# Mutating a nanobody against a YggL family protein

The target is a YggL family protein from Achromobacter: MPKPKMRTPSFNVPAGKRLDRLTRRQRKKLHVGEFQQFVFEVRALLKEDSSDETLLDSLIDMIESRKLYFGGMVGQSKIDGLVSSAIGSPSDEDRQAVLDWLHKRPEVTEAKAGAFVDAWYGWD

The starting nanobody, numbered sequentially rather than by an antibody scheme, is: EVQLVESGGGLVQAGGSLRLSCAASGSFLSINLMGWYRQAPGKQRVVVASILPNGRARYSNSVKGRFTISRDNAKNTVYLQMNSLKPEDTAVYYCWLRLTLESKYWGQGTQVTVSS

This is the structural model for those sequences.
């Protein structure tokens, strides 16, 4: 079960109202409460002489096989991006699977996965 | 690097429609959250709509039911279909995107003017 980073969303929550005072329909429309969606950051360092194209294709295949999406930058011996889910939020198991996959790659010298961040309101 | 090119703005009568487009290019694999801000004269920039790669969208209350955000992931392009336009929708509309937690990009903006 994912352990979300619990940040109170600030966007479009009416002034003076608490999340528990919103209807289920309102919470769904605002993507708050039980309808929060999360992403997690992935960072990896690659060996300098690695072929980025083959690794990228394989990473995308692995991520999409779990009904996830990857968005970000790859190049200069780095991977840095965000993983989101097609259906809701990534799970702890999803995050561990991505991290484990990266650690098995001979091109990868270091890999880290970040905490879950709110996909809608976790941005400045 | 990342560049955003907005198009589709202009002058329109109240009740009319416009479709905004924003194409992203640069050194990236794919894009996570995309969306539109707007800034009316003398006001702060506010979120209009945003959309995840899976197509799920969020709208501000002032535009819900009138505006539709969509994206074409293969073209790295986000769209805003604006219907039933009102004078209070007059603003500069900025597209934006995120690649990472720390990387947020937005364009130069496109003017939308809705006359009475």
């Amino acid at each position: 079960m994912p352990k979300p980073k619990m940040r109170t969303p600030s966007f479009n929550v009416p002034a003076g109202k608490r999340l528990d005072r919103l209807t289920r329909r309102q919470r769904k429309k605002l993507h708050v409460g039980e309808f929060q969606q999360f992403v997690f950051e992935v960072r990896a360092l690659l060996k300098e002489d690695s072929s980025d194209e083959t690794l990228l294709d394989s990473l995308i295949d692995m991520i999409e096989s779990r009904k996830l999406y990857f968005g970000g930058m790859v190049g200069q011996s780095k991977i840095d991006g965000l993983v989101s889910s097609a259906i809701g939020s990534p799970s702890d198991e999803d995050r561990q699977a991505v991290l484990d996959w990266l650690h098995k790659r001979p091109e990868v010298t270091e890999a880290k996965a970040g905490a879950f961040v709110d996909a809608w309101y976790g941005w400045d | 690097e990342v560049q955003l090119v907005e198009s589709g703005g202009g002058l329109v009568q109240a009740g009319g429609s416009l479709r905004l487009s924003c194409a992203a290019s640069g050194s990236f694999l794919s894009i996570n959250l995309m969306g539109w801000y707007r800034q009316a004269p003398g006001k702060q920039r506010v979120v209009v709509a945003s959309i995840l790669p899976n197509g799920r969208a969020r709208y501000s209350n002032s535009v819900k039911g009138r505006f539709t955000i969509s994206r074409d992931n293969a073209k790295n392009t986000v769209y805003l279909q604006m219907n039933s336009l009102k004078p209070e929708d007059t603003a500069v509309y900025y597209c934006w995107l995120r690649l990472t937690l720390e990387s947020k990009y937005w364009g130069q903006g496109t003017q939308v003017t809705v006359s009475s």

All structures and binding effects described here come from computation, not measurement.

## CDR2 with CDR1 and CDR3

The first mutant, S50F+L52P, alters two CDR2 residues whose contacts are unknown, since the starting nanobody has no reliable pose. It is predicted to lower affinity. The mutant cannot be placed either, so contacts offer no explanation, and the starting design remains the parent sequence.

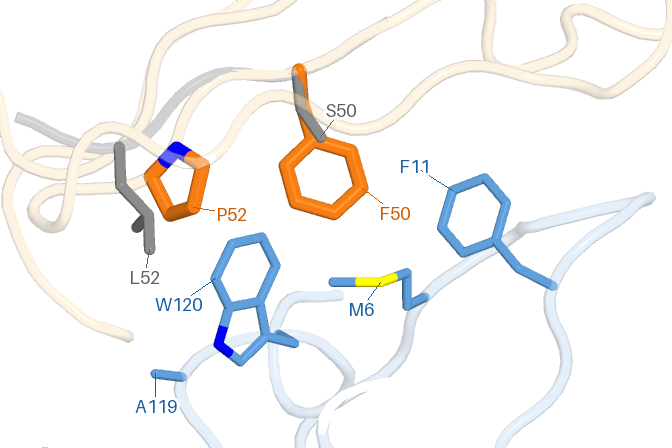
S50F+L52P, with the old binder overlaid on the new pose, showing old side chains in gray, new ones in orange and target M6, F11, A119 and W120 in blue. The close-ups each come from a single predicted structure, whose polar contacts are dashed; the discussion ignores those that don't recur across predictions.

N32P+S103T changes CDR1 and CDR3, again without known prior contacts. If the binder takes on this pair, its predicted engagement is enhanced, and the mutant becomes the parent sequence. A pose emerges with P32 against target G71 and L82, and T103 against target M73. Proline may stiffen CDR1, but either mutation could be responsible.

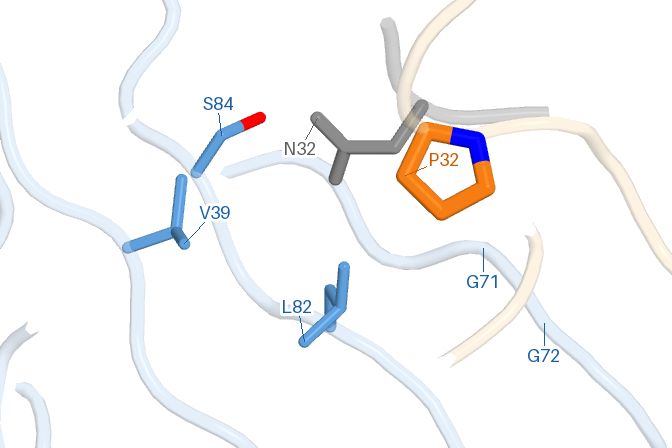
N32P beside target G71, G72 and L82.

I51R+T103V replaces an isoleucine that grazes target W120 and the threonine on target M73. Predicted affinity falls sharply, and the pose becomes uncertain. Position 51 usually faces a nanobody's core, where a charge could be disruptive, though losing the threonine hydroxyl may also matter.

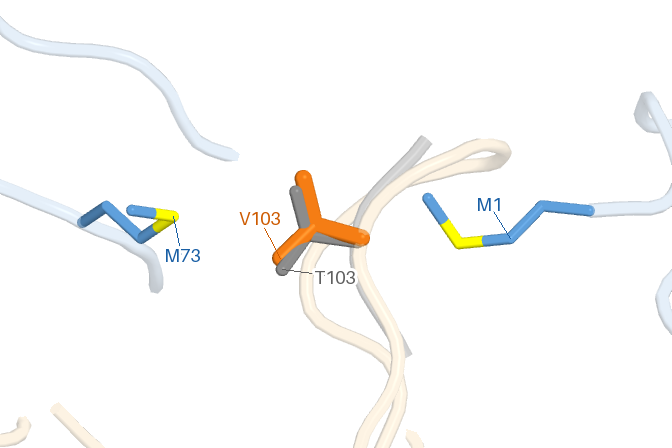
T103V overlaid on the parent pose, near target M1 and M73.

N54F+R58I removes two polar side chains. N54 hydrogen-bonds to the backbone of target S85 and A86, while R58 lies against target H31, W120 and Y121 and bonds to the W120 backbone. The pair strongly disfavors modelled binding. No dependable pose remains, perhaps because neither replacement can supply those bonds.

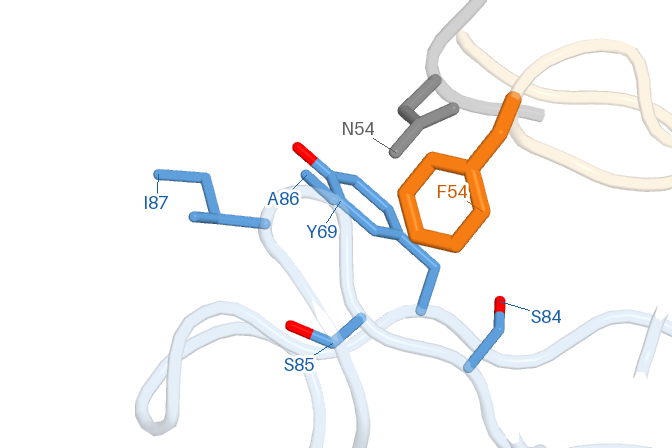
N54F near target Y69, S85 and A86.

P53F+N54I replaces the same asparagine along with the proline resting on target Y69. Computed engagement is greatly reduced relative to the parent sequence. The binder has no clear placement, and added bulk or lost N54 hydrogen bonds could be the cause.

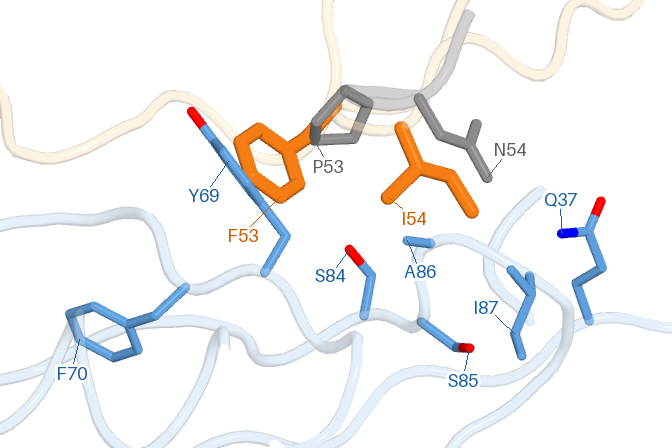
P53F+N54I overlaid on the parent pose, near target Y69, S85 and A86.

## CDR3 and CDR1 along the target's strands

R98L+T103S changes an arginine that packs against target W123 and bonds to its backbone, together with the threonine on target M73. The mutant is predicted to be strongly affinity-lowering. Its pose is unresolved, suggesting that at least one of these contacts helps seat CDR3.

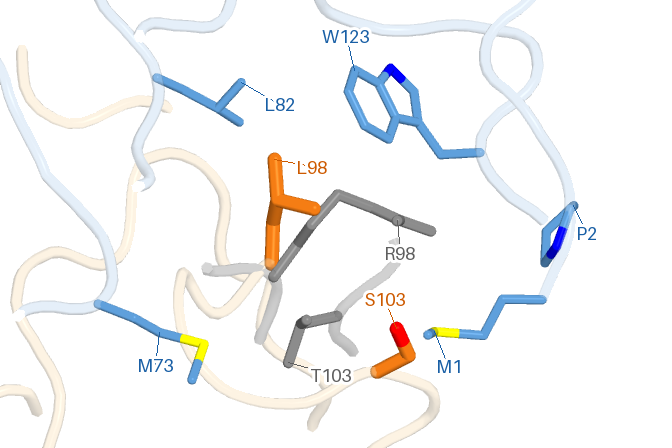
R98L+T103S overlaid on the parent pose, near target M73, L82 and W123.

P32Q replaces the proline on target G71 and L82. With this mutation, engagement is expected to be impaired. Q32 still touches target L82 and hydrogen-bonds to its backbone and to target S84, and contacts appear elsewhere. Proline's rigidity is plausibly worth more than these additions.

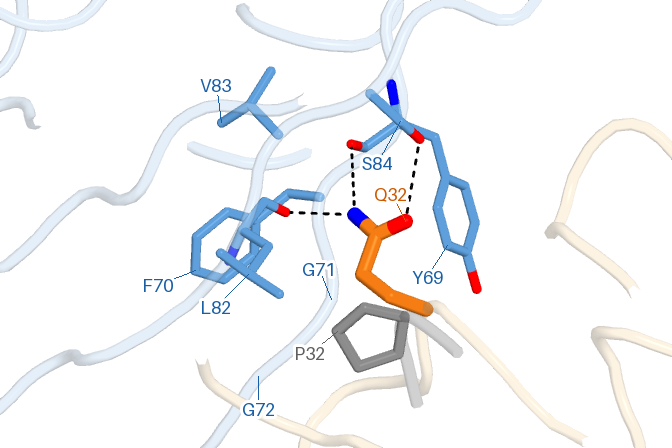
P32Q beside target G71, L82 and S84.

In L29Y+A57T, the outgoing leucine contacts target I60, F70 and V74, and the alanine's backbone bonds to target H31. Predicted affinity rises, and both mutations are carried forward. Y29 covers target L56, I60 and F70 and keeps a backbone bond to target G72, while T57 retains the H31 bond. The aromatic ring may suit this hydrophobic patch, although its effect is not isolated.

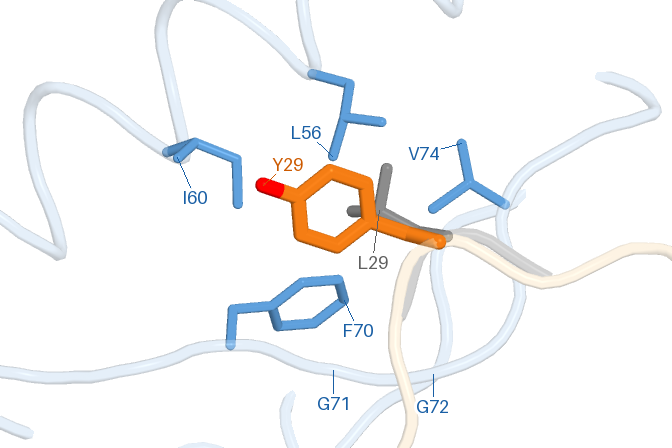
L29Y among target L56, I60, F70 and V74.

## CDR2 around target W120 and Y69

R58I alone removes an arginine that now touches target W120 and Y121, bonds to the W120 backbone and forms a salt bridge with target D124. The mutation strongly disfavors predicted binding. No reliable pose survives, so this parent sequence probably depends on the arginine's polar contacts.

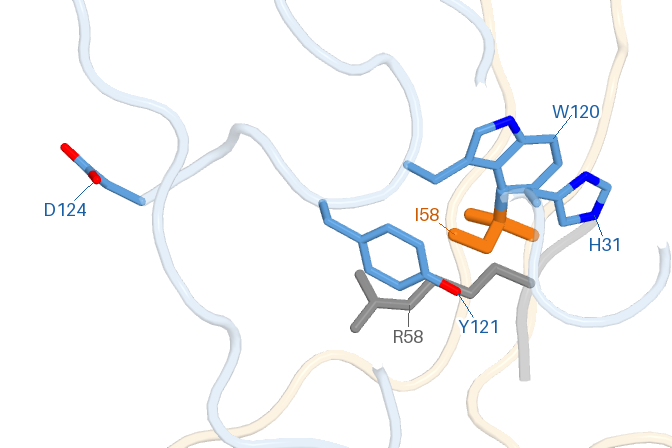
R58I near target H31, W120, Y121 and D124.

R56N shortens a side chain lying on target W120. Modelled engagement is far below that of the parent sequence. N56 still touches W120, but binder P32 and R98 lose target L82, and binder T100 loses target M73. With new contacts forming elsewhere, this suggests an unfavorable shift of the whole binder.

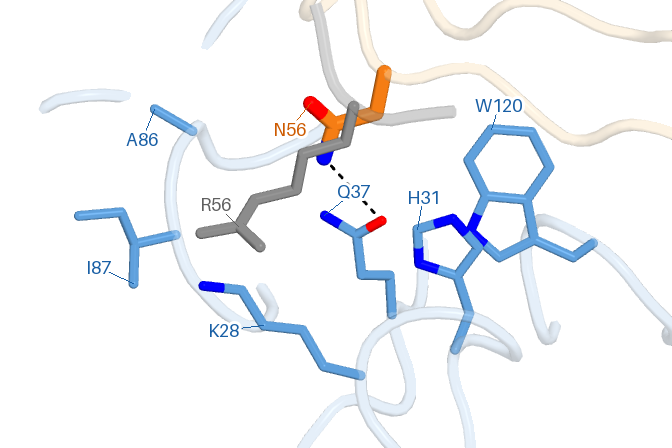
R56N near target H31, Q37 and W120.

P53L+R56N combines that mutation with replacement of the proline on target Y69. The pair is predicted to enhance affinity and enters the parent sequence. L53 keeps the Y69 contact, N56 adds a hydrogen bond to target Q37, and binder R58 loses its bond to the target W120 backbone. Only P53L separates this mutant from the previous one, so it accounts for the rescue, perhaps by letting the loop bring N56 to Q37.

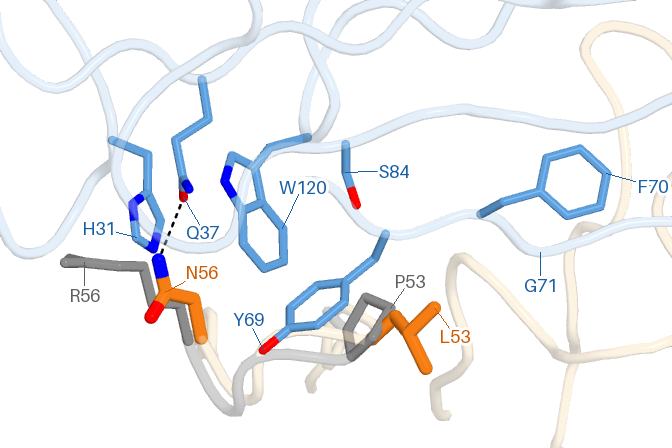
P53L+R56N near target Q37, Y69 and W120.

L53A+T57A trims the leucine on target Y69 and the threonine whose backbone bonds to target H31. If the binder takes on both, its predicted engagement is impaired. A57 preserves the backbone bond, but A53 makes no lasting contact, so lost packing on Y69 is a plausible cause.

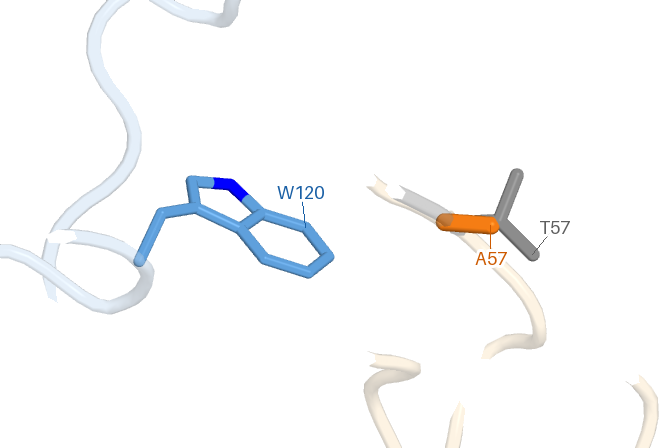
T57A near target W120.

R58I is now made where the arginine only rests against target W120 and Y121. Here the mutation favors predicted binding and is kept. I58 nestles among target F11, L30, H31, W120 and Y121, and binder V47 gains target P9, S10 and F11. The same mutation was very costly before P53L+R56N. The likely difference is that the arginine no longer has polar bonds to give up.

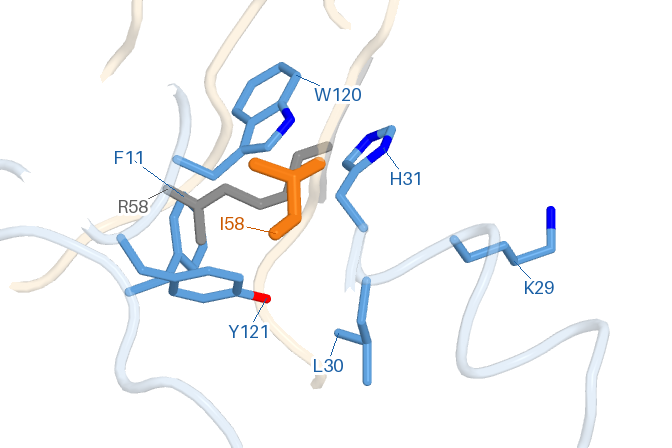
R58I among target F11, L30, H31, W120 and Y121.

## Contacts across the three loops

L53F+K104R changes the leucine on target Y69 and the lysine on target T8. Predicted affinity drops. F53 spreads across target V39, Y69, L82 and their neighbors, and R104 forms a salt bridge with target D124. However, binder R98, T100 and L101 lose packing contacts, so the new interactions may come at CDR3's expense.

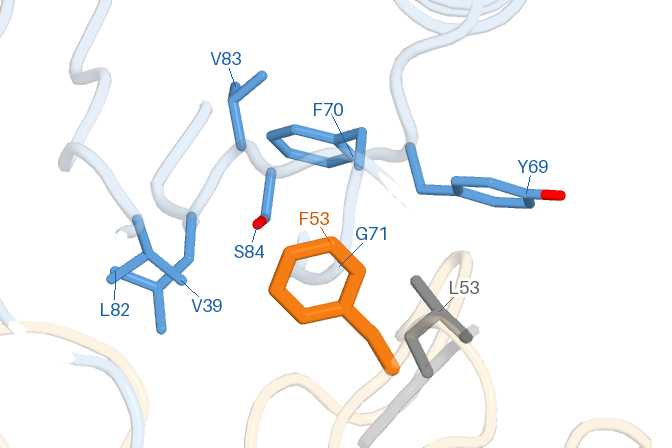
L53F among target V39, Y69, L82 and S84.

Y29R+T100D puts charges in place of the tyrosine on target L56 and I60 and the threonine on target M73 and D80. The pair disfavors modelled binding. R29 keeps the tyrosine's contacts and adds a salt bridge to target D57, but D100 sits close to target E41 and D80. Repulsion among these acids could explain the accompanying loss of CDR3 contacts.

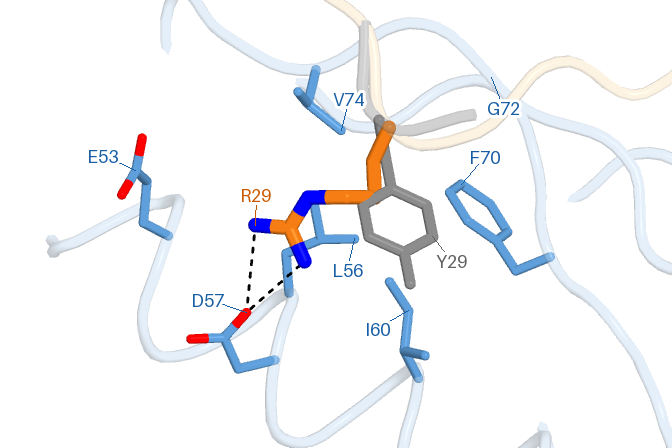
Y29R near target L56, D57 and I60.

S30N+L52Y alters a serine paired through its backbone with target G72 and a leucine touching target A119 and W120. Expected engagement is much weaker than for the parent sequence. The pose is no longer well defined. Tyrosine may crowd W120, or asparagine may disturb the backbone pairing.

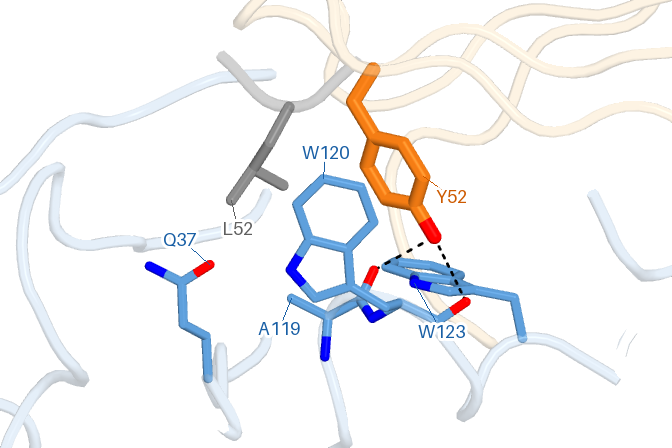
L52Y near target A119, W120 and W123.

K104R alone replaces the lysine on target T8. It is predicted to be roughly affinity-preserving, and the parent sequence stays unchanged. R104 hydrogen-bonds to T8, apparently an even trade. This points to L53F as the likelier liability in L53F+K104R.

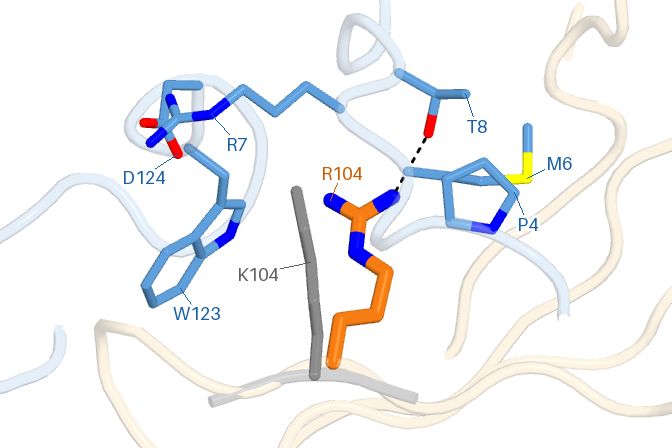
K104R near target T8, W123 and D124.

## The whole interface

The best design carries L29Y+N32P+P53L+R56N+A57T+R58I+S103T. It has a confidently modelled interface and is predicted to bind far better than the starting nanobody.

Its sequence is: EVQLVESGGGLVQAGGSLRLSCAASGSFYSIPLMGWYRQAPGKQRVVVASILLNGNTIYSNSVKGRFTISRDNAKNTVYLQMNSLKPEDTAVYYCWLRLTLETKYWGQGTQVTVSS

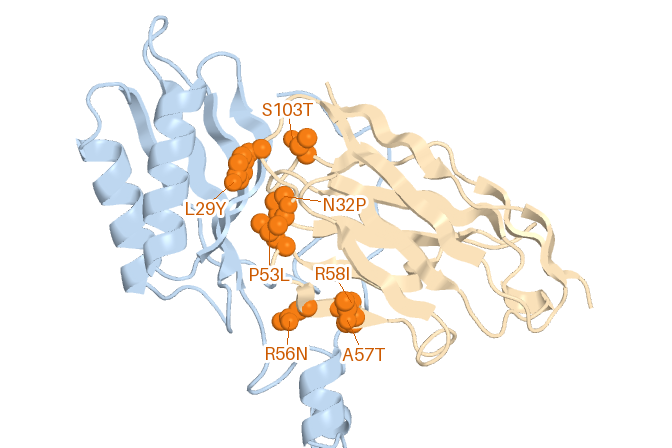
The final complex, with the target pale blue, the binder pale orange and side chains that differ from the start as orange spheres.

The predictions favor a binder that covers both the target's strands and its aromatic loop around W120. In CDR1, this means tyrosine at 29 against target L56 and I60, proline rather than glutamine at 32, and backbone pairing from positions 29 and 30 to target G72. In CDR3, R98 and L101 meet target W123, while uncharged T100 and T103 lie on target M73. Position 104 accepts lysine or arginine. Binder framework residues Y37, R45, V47 and W106 hold the target's N-terminal loop, though none was varied.

In CDR2, the favored arrangement has leucines at 52 and 53 against target W120 and Y69, respectively, and asparagines at 54 and 56 for hydrogen bonds. Hydrophobic I58 fills the space between target F11, L30 and Y121. These choices are coupled: N56 is favored only alongside L53, and I58 only once both are present.

The predictions argue against large aromatics at binder positions 50 and 52 to 54, alanine at 53, arginine at 51 and an acid at 100, although each was tested only with a second mutation. They also caution against removing side chains that hydrogen-bond to the target's backbone, and against assuming that extra contacts make a better design.